Side-chain swaps in a minibinder against a bacterial adenylyltransferase/pyrophosphatase

The target is the bifunctional nicotinamide mononucleotide adenylyltransferase/ADP-ribose pyrophosphatase from Sphingobacteriaceae, possibly a single domain of it.

Target sequence: MYSNFTVDCVILGFHEGELKVLLAERNEYPFKDWWALPGFFVDNDEEMEDAVKRILYENTGLKDVFMDQLHSFAGLKRHPKGRILTVAYYALVQLDNTKLKTKPVTNYMKQAKWFPVRNVPELAFDHKQILDLCLERLQRRLAYKPIAFELLPEKFTTHPATAGV

Starting binder: NADAKAMRFLLDTSGLELSEADKELQKVLVKFLIILMALKQGGDEKVLRKELAKVKDKAIELRKNPDLSEEAKEVAKSVIDFISEFEENN

Predicted complex (target, then binder):
């Protein structure tokens, strides 16, 4: 049983000197035949981390990708079928022959393909805005602190960031 | 800082004709960013620290290459400094 909110994934990869984003071609309304970020509804009994992994795999065939949460988008008219919030995630992946040959394992997407970030087709929903926010934030670095600063132990306290994760 | 500079370099140089040295730095920067994201998400710290050390070594090697652009040298230095500080504080 699915919820009334979705996940959308900005998957960035670097290939042949170009930064590319993974898009999926929709096979159902609304926006049938449009390119979109990989995404779908979250199951009611599903943790977000599991939902993101499932949805990425279903849309693209990709596994074992570290995803980080980017932002929530809740515009009133962002989805034509009603009030639907999405939680956007992003990842950067190392591209090899396996990741280049993405393939949906679901019927609601026809195919998945890598596009240069500077030459993407028109995108469904608000997905162009999501992509643009992602690229802007990653260039500023100010959207997240370097992990090293977050992992530095307090000299007078326990080191939770180094607890074997 | 180093992560933002790395990402900016990748975006600014995307699709440009670059020396082979600058292309190799692009690959090093991608790996650097992926390792940082994995650390943030609780990946195996011992494994990821070994991978960072390899990234540092490769960046140092590339800075010795005369074909590496000045912009690439500056980004590589930022990455090296970040990793050295990270290693020193653990």
């Amino acid at each position: 049983m699915y919820s009334n909110f979705t996940v959308d994934c900005v998957i960035l990869g670097f290939h042949e000197g170009e930064l590319k984003v993974l898009l999926a071609e929709r096979n159902e309304y609304p926006f049938k035949d449009w390119w979109a970020l990989p995404g779908f509804f979250v199951d009611n009994d599903e943790e977000m981390e599991d939902a993101v992994k499932r949805i990425l795999y279903e849309n693209t065939g990709l596994k074992d990708v570290f995803m980080d949460q980017l932002h929530s988008f809740a515009g009133l008219k962002r989805h034509p079928k009603g009030r639907i919030l999405t939680v956007a995630y992003y990842a950067l992946v190392q591209l090899d022959n396996t990741k280049l040959k993405t393939k949906p394992v679901t019927n609601y997407m026809k195919q998945a393909k890598w596009f240069p970030v500077r030459n993407v087709p028109e995108l469904a929903f608000d997905h162009k805005q999501i992509l643009d926010l992602c690229l802007e934030r990653l260039q500023r670095r100010l959207a997240y602190k370097p992990i090293a600063f977050e992992l530095l132990p307090e000299k007078f306290t326990t080191h939770p960031a180094t607890a074997g994760v | 800082n180093a992560d933002a500079k790395a990402m900016r370099f990748l975006l600014d140089t995307s699709g440009l004709e670059l020396s082979e040295a600058d292309k190799e730095l692009q690959k090093v920067l991608v790996k650097f960013l992926i390792i940082l994201m994995a650390l943030k998400q609780g990946g195996d710290e011992k494994v990821l620290r070994k991978e960072l050390a390899k990234v540092k070594d490769k960046a140092i090697e590339l800075r010795k290459n005369p074909d590496l652009s000045e912009e690439a040298k500056e980004v590589a230095k930022s990455v090296i400094d970040f990793i050295s500080e990270f290693e020193e504080n653990n």

All structures and effects on binding described here are computed predictions, not measurements.

The first variant, K40→D, ranks lower than the starting design, which remains the parent. In the binder's second helix, K40 packs against the target's D68 and forms a salt bridge with it. Aspartate loses both interactions and only grazes target L151. A likely explanation is that a shorter, negative side chain cannot pair with a carboxylate and may be repelled by it.

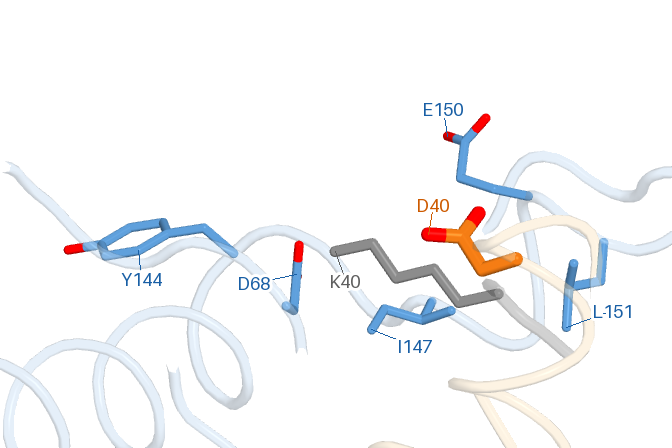
K40→D near target D68 and L151, with the old side chain gray, the new one orange and target residues blue. Here and below, any dashes link polar atoms that lie close in one sampled model; the description keeps to bonds found in a majority of the models.

D3→L + M7→P + G15→D + K40→R ranks far lower. No reliable pose emerges, so the new contacts cannot be read. In the parent, binder M7 rests on target L138, and the loop residue G15 makes a backbone hydrogen bond with target G17. Proline could disrupt the first helix and aspartate could strain the loop, but no single swap can be blamed.

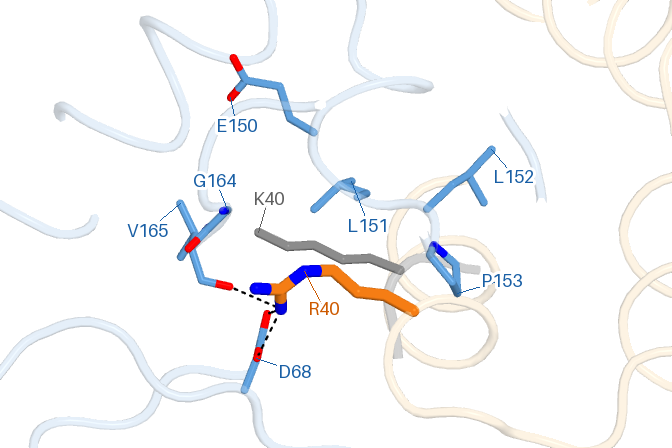
K40→R with target D68, E150 and L151.

M7→Y + L11→H + G42→Q + E85→Q is predicted to weaken binding sharply. In the first helix, tyrosine keeps the contact with target L138 and adds L19 and Q139. Histidine gives up leucine's packing on target L19 but hydrogen-bonds to Q139, while binder positions 42 and 85 make no steady contact before or after. The pose shifts, perhaps because the polar rings fit this partly hydrophobic patch poorly.

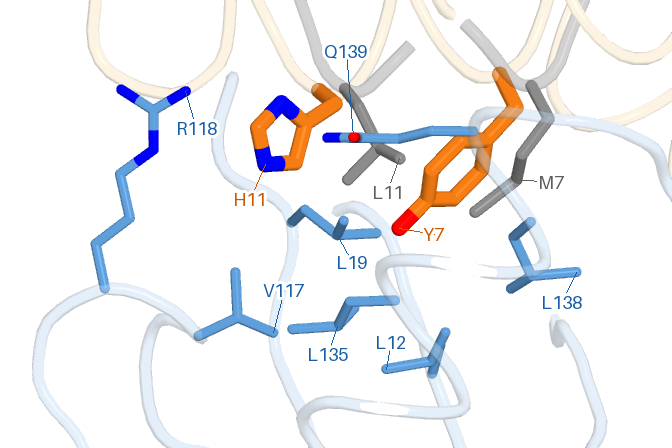
M7→Y + L11→H with target L19, R118, L138 and Q139.

With A4→V, the ranking is essentially unchanged. Alanine, early in the first helix, brushes target L138, Q139 and R140, whereas valine packs against R140. The firmer contact brings no evident gain, and the swap is not kept.

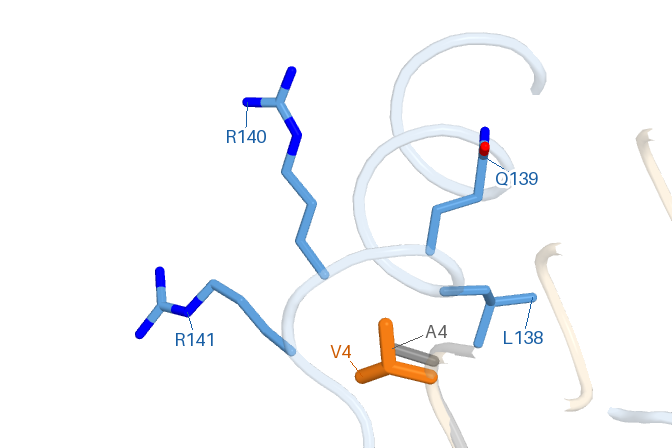
A4→V with target L138, Q139 and R140.

S14→G is expected to reduce affinity greatly. Binder S14, in the loop after the first helix, hydrogen-bonds to the backbone of target L19. Glycine bonds through its backbone to target R118 instead, and the pose shifts. The bond from binder G15 to target G17 disappears, as does the packing of binder K40 on D68. The serine hydroxyl thus seems to hold the loop in register.

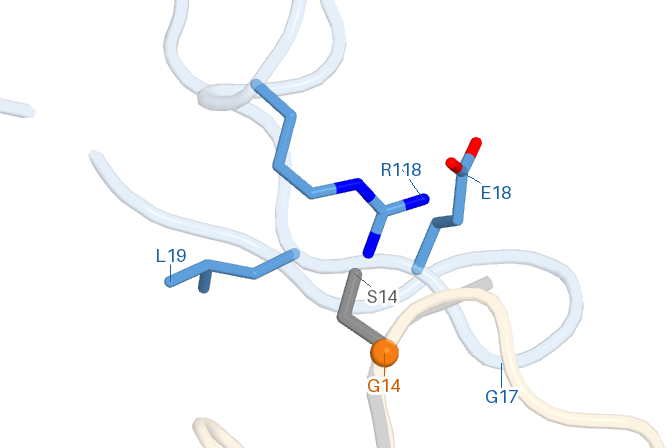
S14→G with target G17, L19 and R118.

L39→M ranks level with the parent and is set aside. This leucine in the second helix has no steady target contact, and methionine only skims target Y144, I147 and L151.

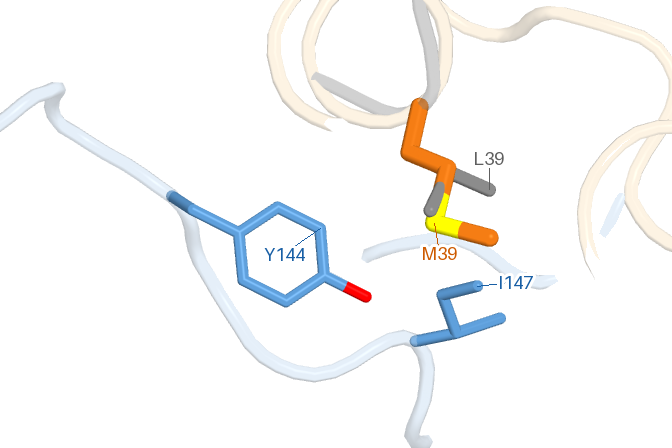
L39→M with target Y144 and I147, the old binder laid onto the new pose.

L39→V likewise leaves predicted binding about the same. Valine packs on target L152, and binder E45 picks up target F156, but these contacts appear to add little. Position 39 seems tolerant of different hydrophobic side chains, and the parent keeps leucine.

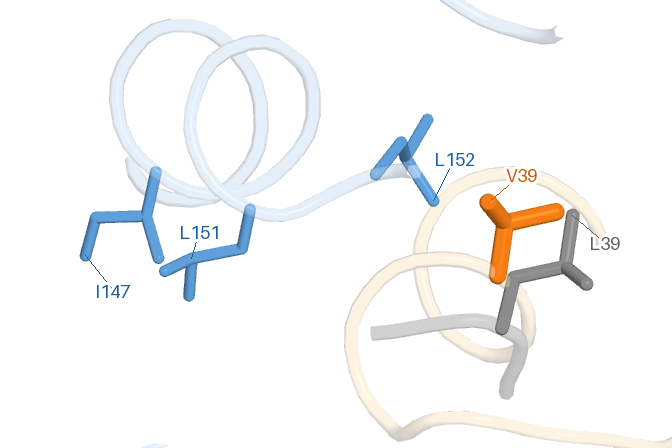
L39→V with target I147, L151 and L152.

S14→W ranks lower. Tryptophan packs on target L19, V117 and R118 and makes a backbone bond to R118, but lacks serine's bond to L19. Elsewhere, binder D3 gains contacts with target I147 and A148, while binder Q26 and K40 lose their packing on target F14 and D68. Added surface apparently does not replace a well-placed hydrogen bond.

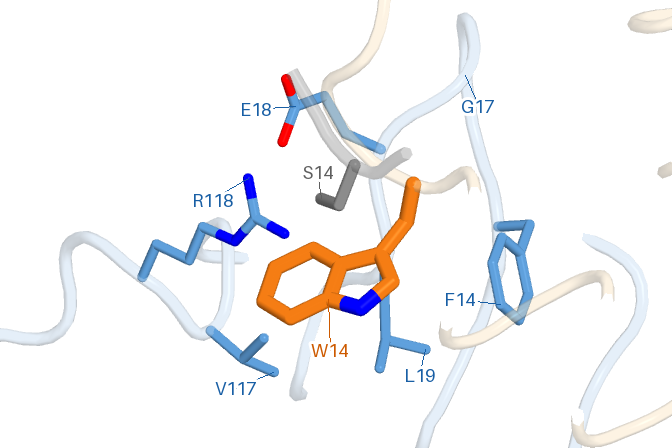
S14→W with target L19, V117 and R118.

L11→V is predicted to strengthen binding, and this variant becomes the parent. Leucine, in the first helix, packs on target L19 and Q139 and makes a backbone bond to R118. Valine shows only the Q139 contact in this model. The contacts do not explain the gain, although a smaller hydrophobic group may let the helix settle more comfortably.

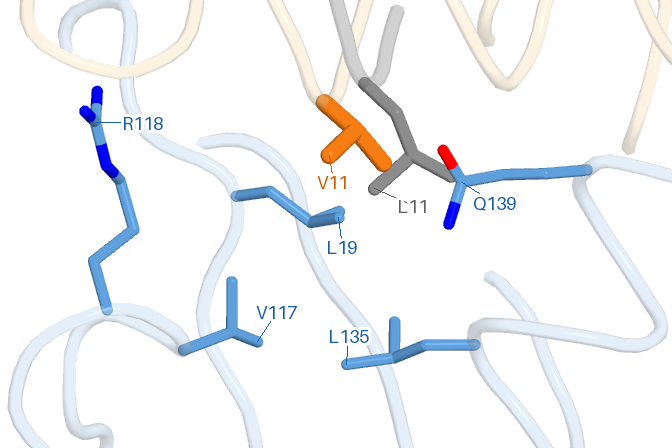
L11→V with target L19, R118 and Q139.

Against this new parent, Q26→M ranks lower. Glutamine, in the second helix, packs on target F14, and methionine keeps that contact while adding G17. However, binder D3 loses a bond to the backbone of target A143, and K40 no longer packs on D68. These distant losses may outweigh the local gain.

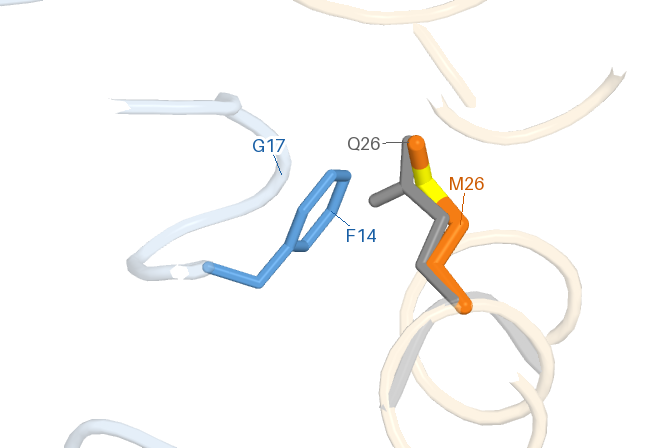
Q26→M with target F14 and G17, the old binder laid onto the new pose.

R8→Q + V11→A + L16→P + L33→M ranks far below the parent. The model cannot place this binder with confidence. The swaps alter R8 and V11, which both engage target Q139, the loop residue L16 beside target R118, and L33, which rests on target L92. Shortening both partners of Q139 could be costly, but the effects cannot be separated.

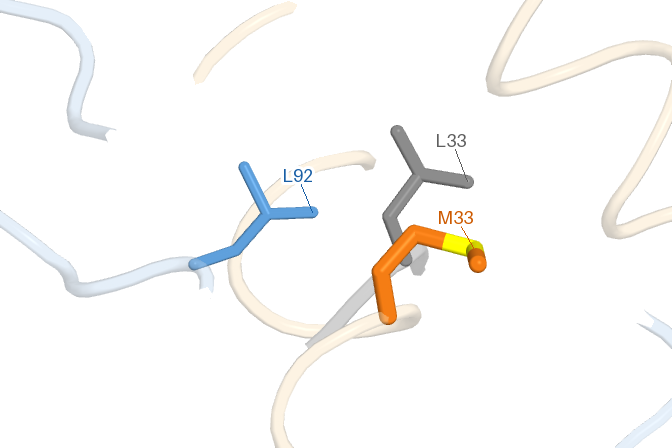
L33→M with target L92.

L33→P is expected to reduce affinity. Proline still packs on target L92, and binder K31 and M37 gain contacts with target Q94 and M67. Meanwhile, binder D3 loses its bonds to the backbone of target L142 and A143, and M7 leaves Q139. Proline lacks the amide hydrogen that a helix needs, so it may distort the second helix and displace the first.

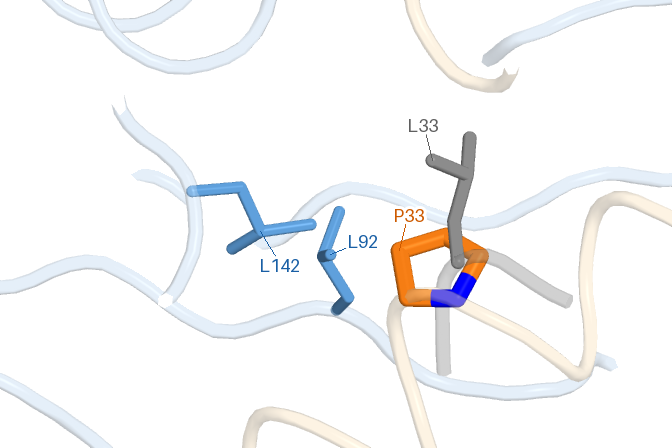
L33→P with target L92 and L142.

For R8→H + L10→R + L33→K + F82→E, predicted binding is much weaker. Again there is no dependable pose. In the parent, L10 and L33 cover target F14 and L92, R8 bonds to the backbone of Q139, and F82 grazes Y144. Putting charges in place of hydrophobic side chains plausibly harms the interface or the fold, though no swap is tested alone.

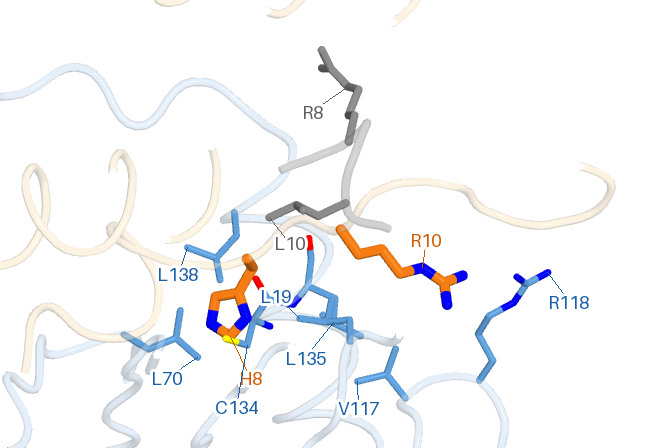
L10→R + R8→H with target L19, R118 and L138, the variant laid onto the earlier design's pose.

S14→M ranks far lower. Methionine spreads over target F14, E18, L19, V117 and R118, but the hydrogen bonds from this position to L19 and R118 are gone. The pose shifts, and binder D3 loses its hold on target L142 and A143 while new contacts form elsewhere. Glycine, tryptophan and methionine all forfeit the L19 bond, which suggests that it matters more than side-chain bulk.

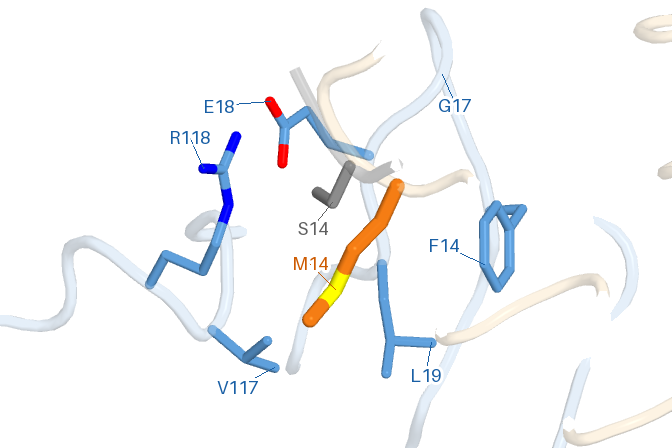
S14→M with target E18, L19, V117 and R118.

V30→F is expected to enhance affinity and is carried forward. Valine, in the second helix, lies against target F14 and L92. Phenylalanine keeps both and reaches G13, where the absence of a side chain probably leaves room for a ring. Binder M37 also gains packing on target D68. Fuller coverage of these strand residues seems to outweigh the loss of binder D3's bonds to L142 and A143.

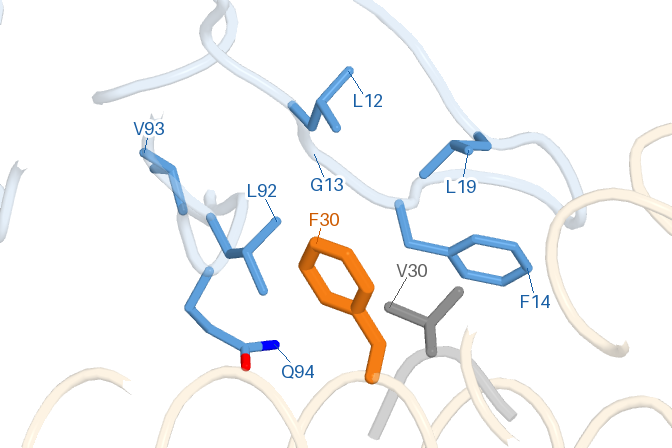
V30→F with target G13, F14 and L92.

N1→S + M7→F + M37→Q + Q41→N ranks higher still and becomes the parent. Binder position 1 stays clear of the target. Where M7 touches target L138 and Q139, phenylalanine also reaches the hydrophobic L12, L19 and L135. M37 only packs, on target M67, D68 and Y90, whereas glutamine packs on F66 and D68 and hydrogen-bonds to D68 and the backbone of Y90 and L92. Asparagine at 41 retains the F66 contact and the D68 bond, but not the packing on D68. Both the ring among leucines and the amide beside polar backbone groups are plausible contributors, but neither is isolated.

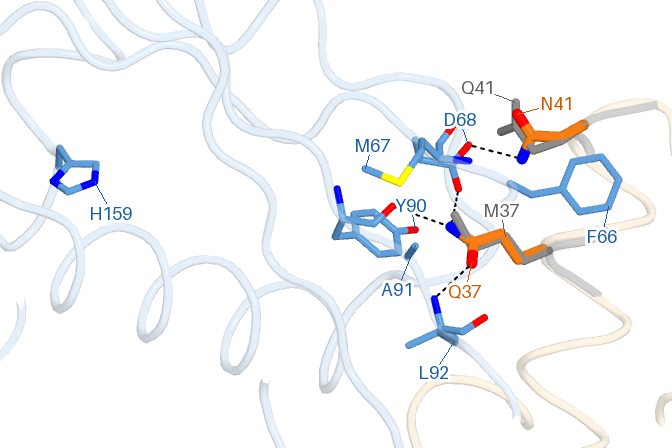
M37→Q + Q41→N with target F66, D68, Y90 and L92.

D3→Y + L10→T + T13→F + K40→R is predicted to weaken binding substantially. Tyrosine packs on target L142, threonine still meets target F14, and phenylalanine only brushes R118. Arginine keeps the D68 salt bridge and adds a bond to target Y90, but loses lysine's packing on D68. Binder V11 and Q37 also stop packing on Q139 and D68, despite new contacts elsewhere. The drop cannot be assigned to one swap, and the parent stays.

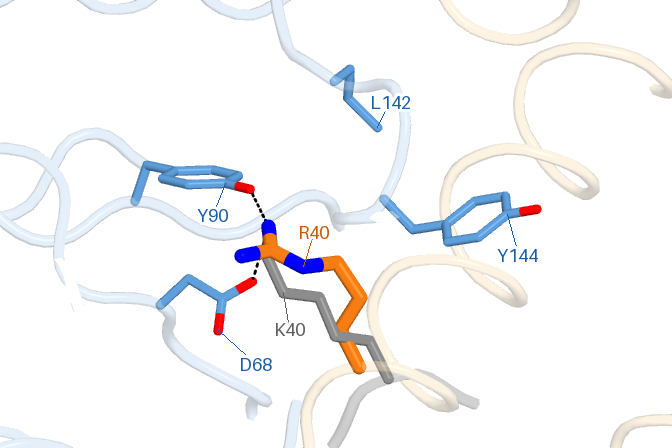
K40→R with target D68 and Y90.

The best design overall carries N1→S + M7→F + L11→V + V30→F + M37→Q + Q41→N. It ranks far higher than the start, and its interface is predicted with confidence.

Final binder: SADAKAFRFLVDTSGLELSEADKELQKVLFKFLIILQALKNGGDEKVLRKELAKVKDKAIELRKNPDLSEEAKEVAKSVIDFISEFEENN

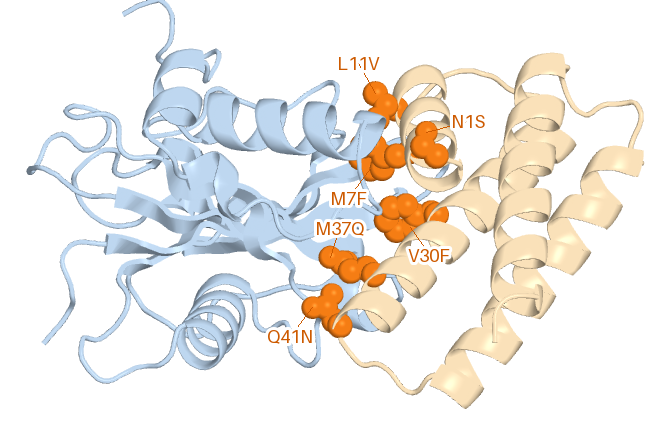
The final complex, with the target pale blue, the binder pale orange and side chains that differ from the start as orange spheres.

For this target, the predictions favor hydrophobic packing flanked by well-placed polar groups. On the binder's first helix, F7 sits among target L12, L19, L135 and L138, while R8 and a compact V11 meet Q139. The following loop needs a small hydrogen-bonding side chain at 14, with serine engaging the backbone of target L19 and G15 pairing with target G17.

On the second helix, the models favor an aromatic ring at 30 over target G13, F14 and L92. Binder L10 and Q26 also cover F14, and I34 covers L92 to Q94. Around target F66 and D68, the favored arrangement is lysine at 40 with amides at 37 and 41, although those amides, like F7, are supported only as part of a group.

The predictions argue against a negative charge facing target D68, glycine or bulky hydrophobic groups at binder position 14, methionine at 26 and proline at 33. Extra packing from positions 4 and 39 makes little difference, and new contacts are seldom expected to help when they displace established ones.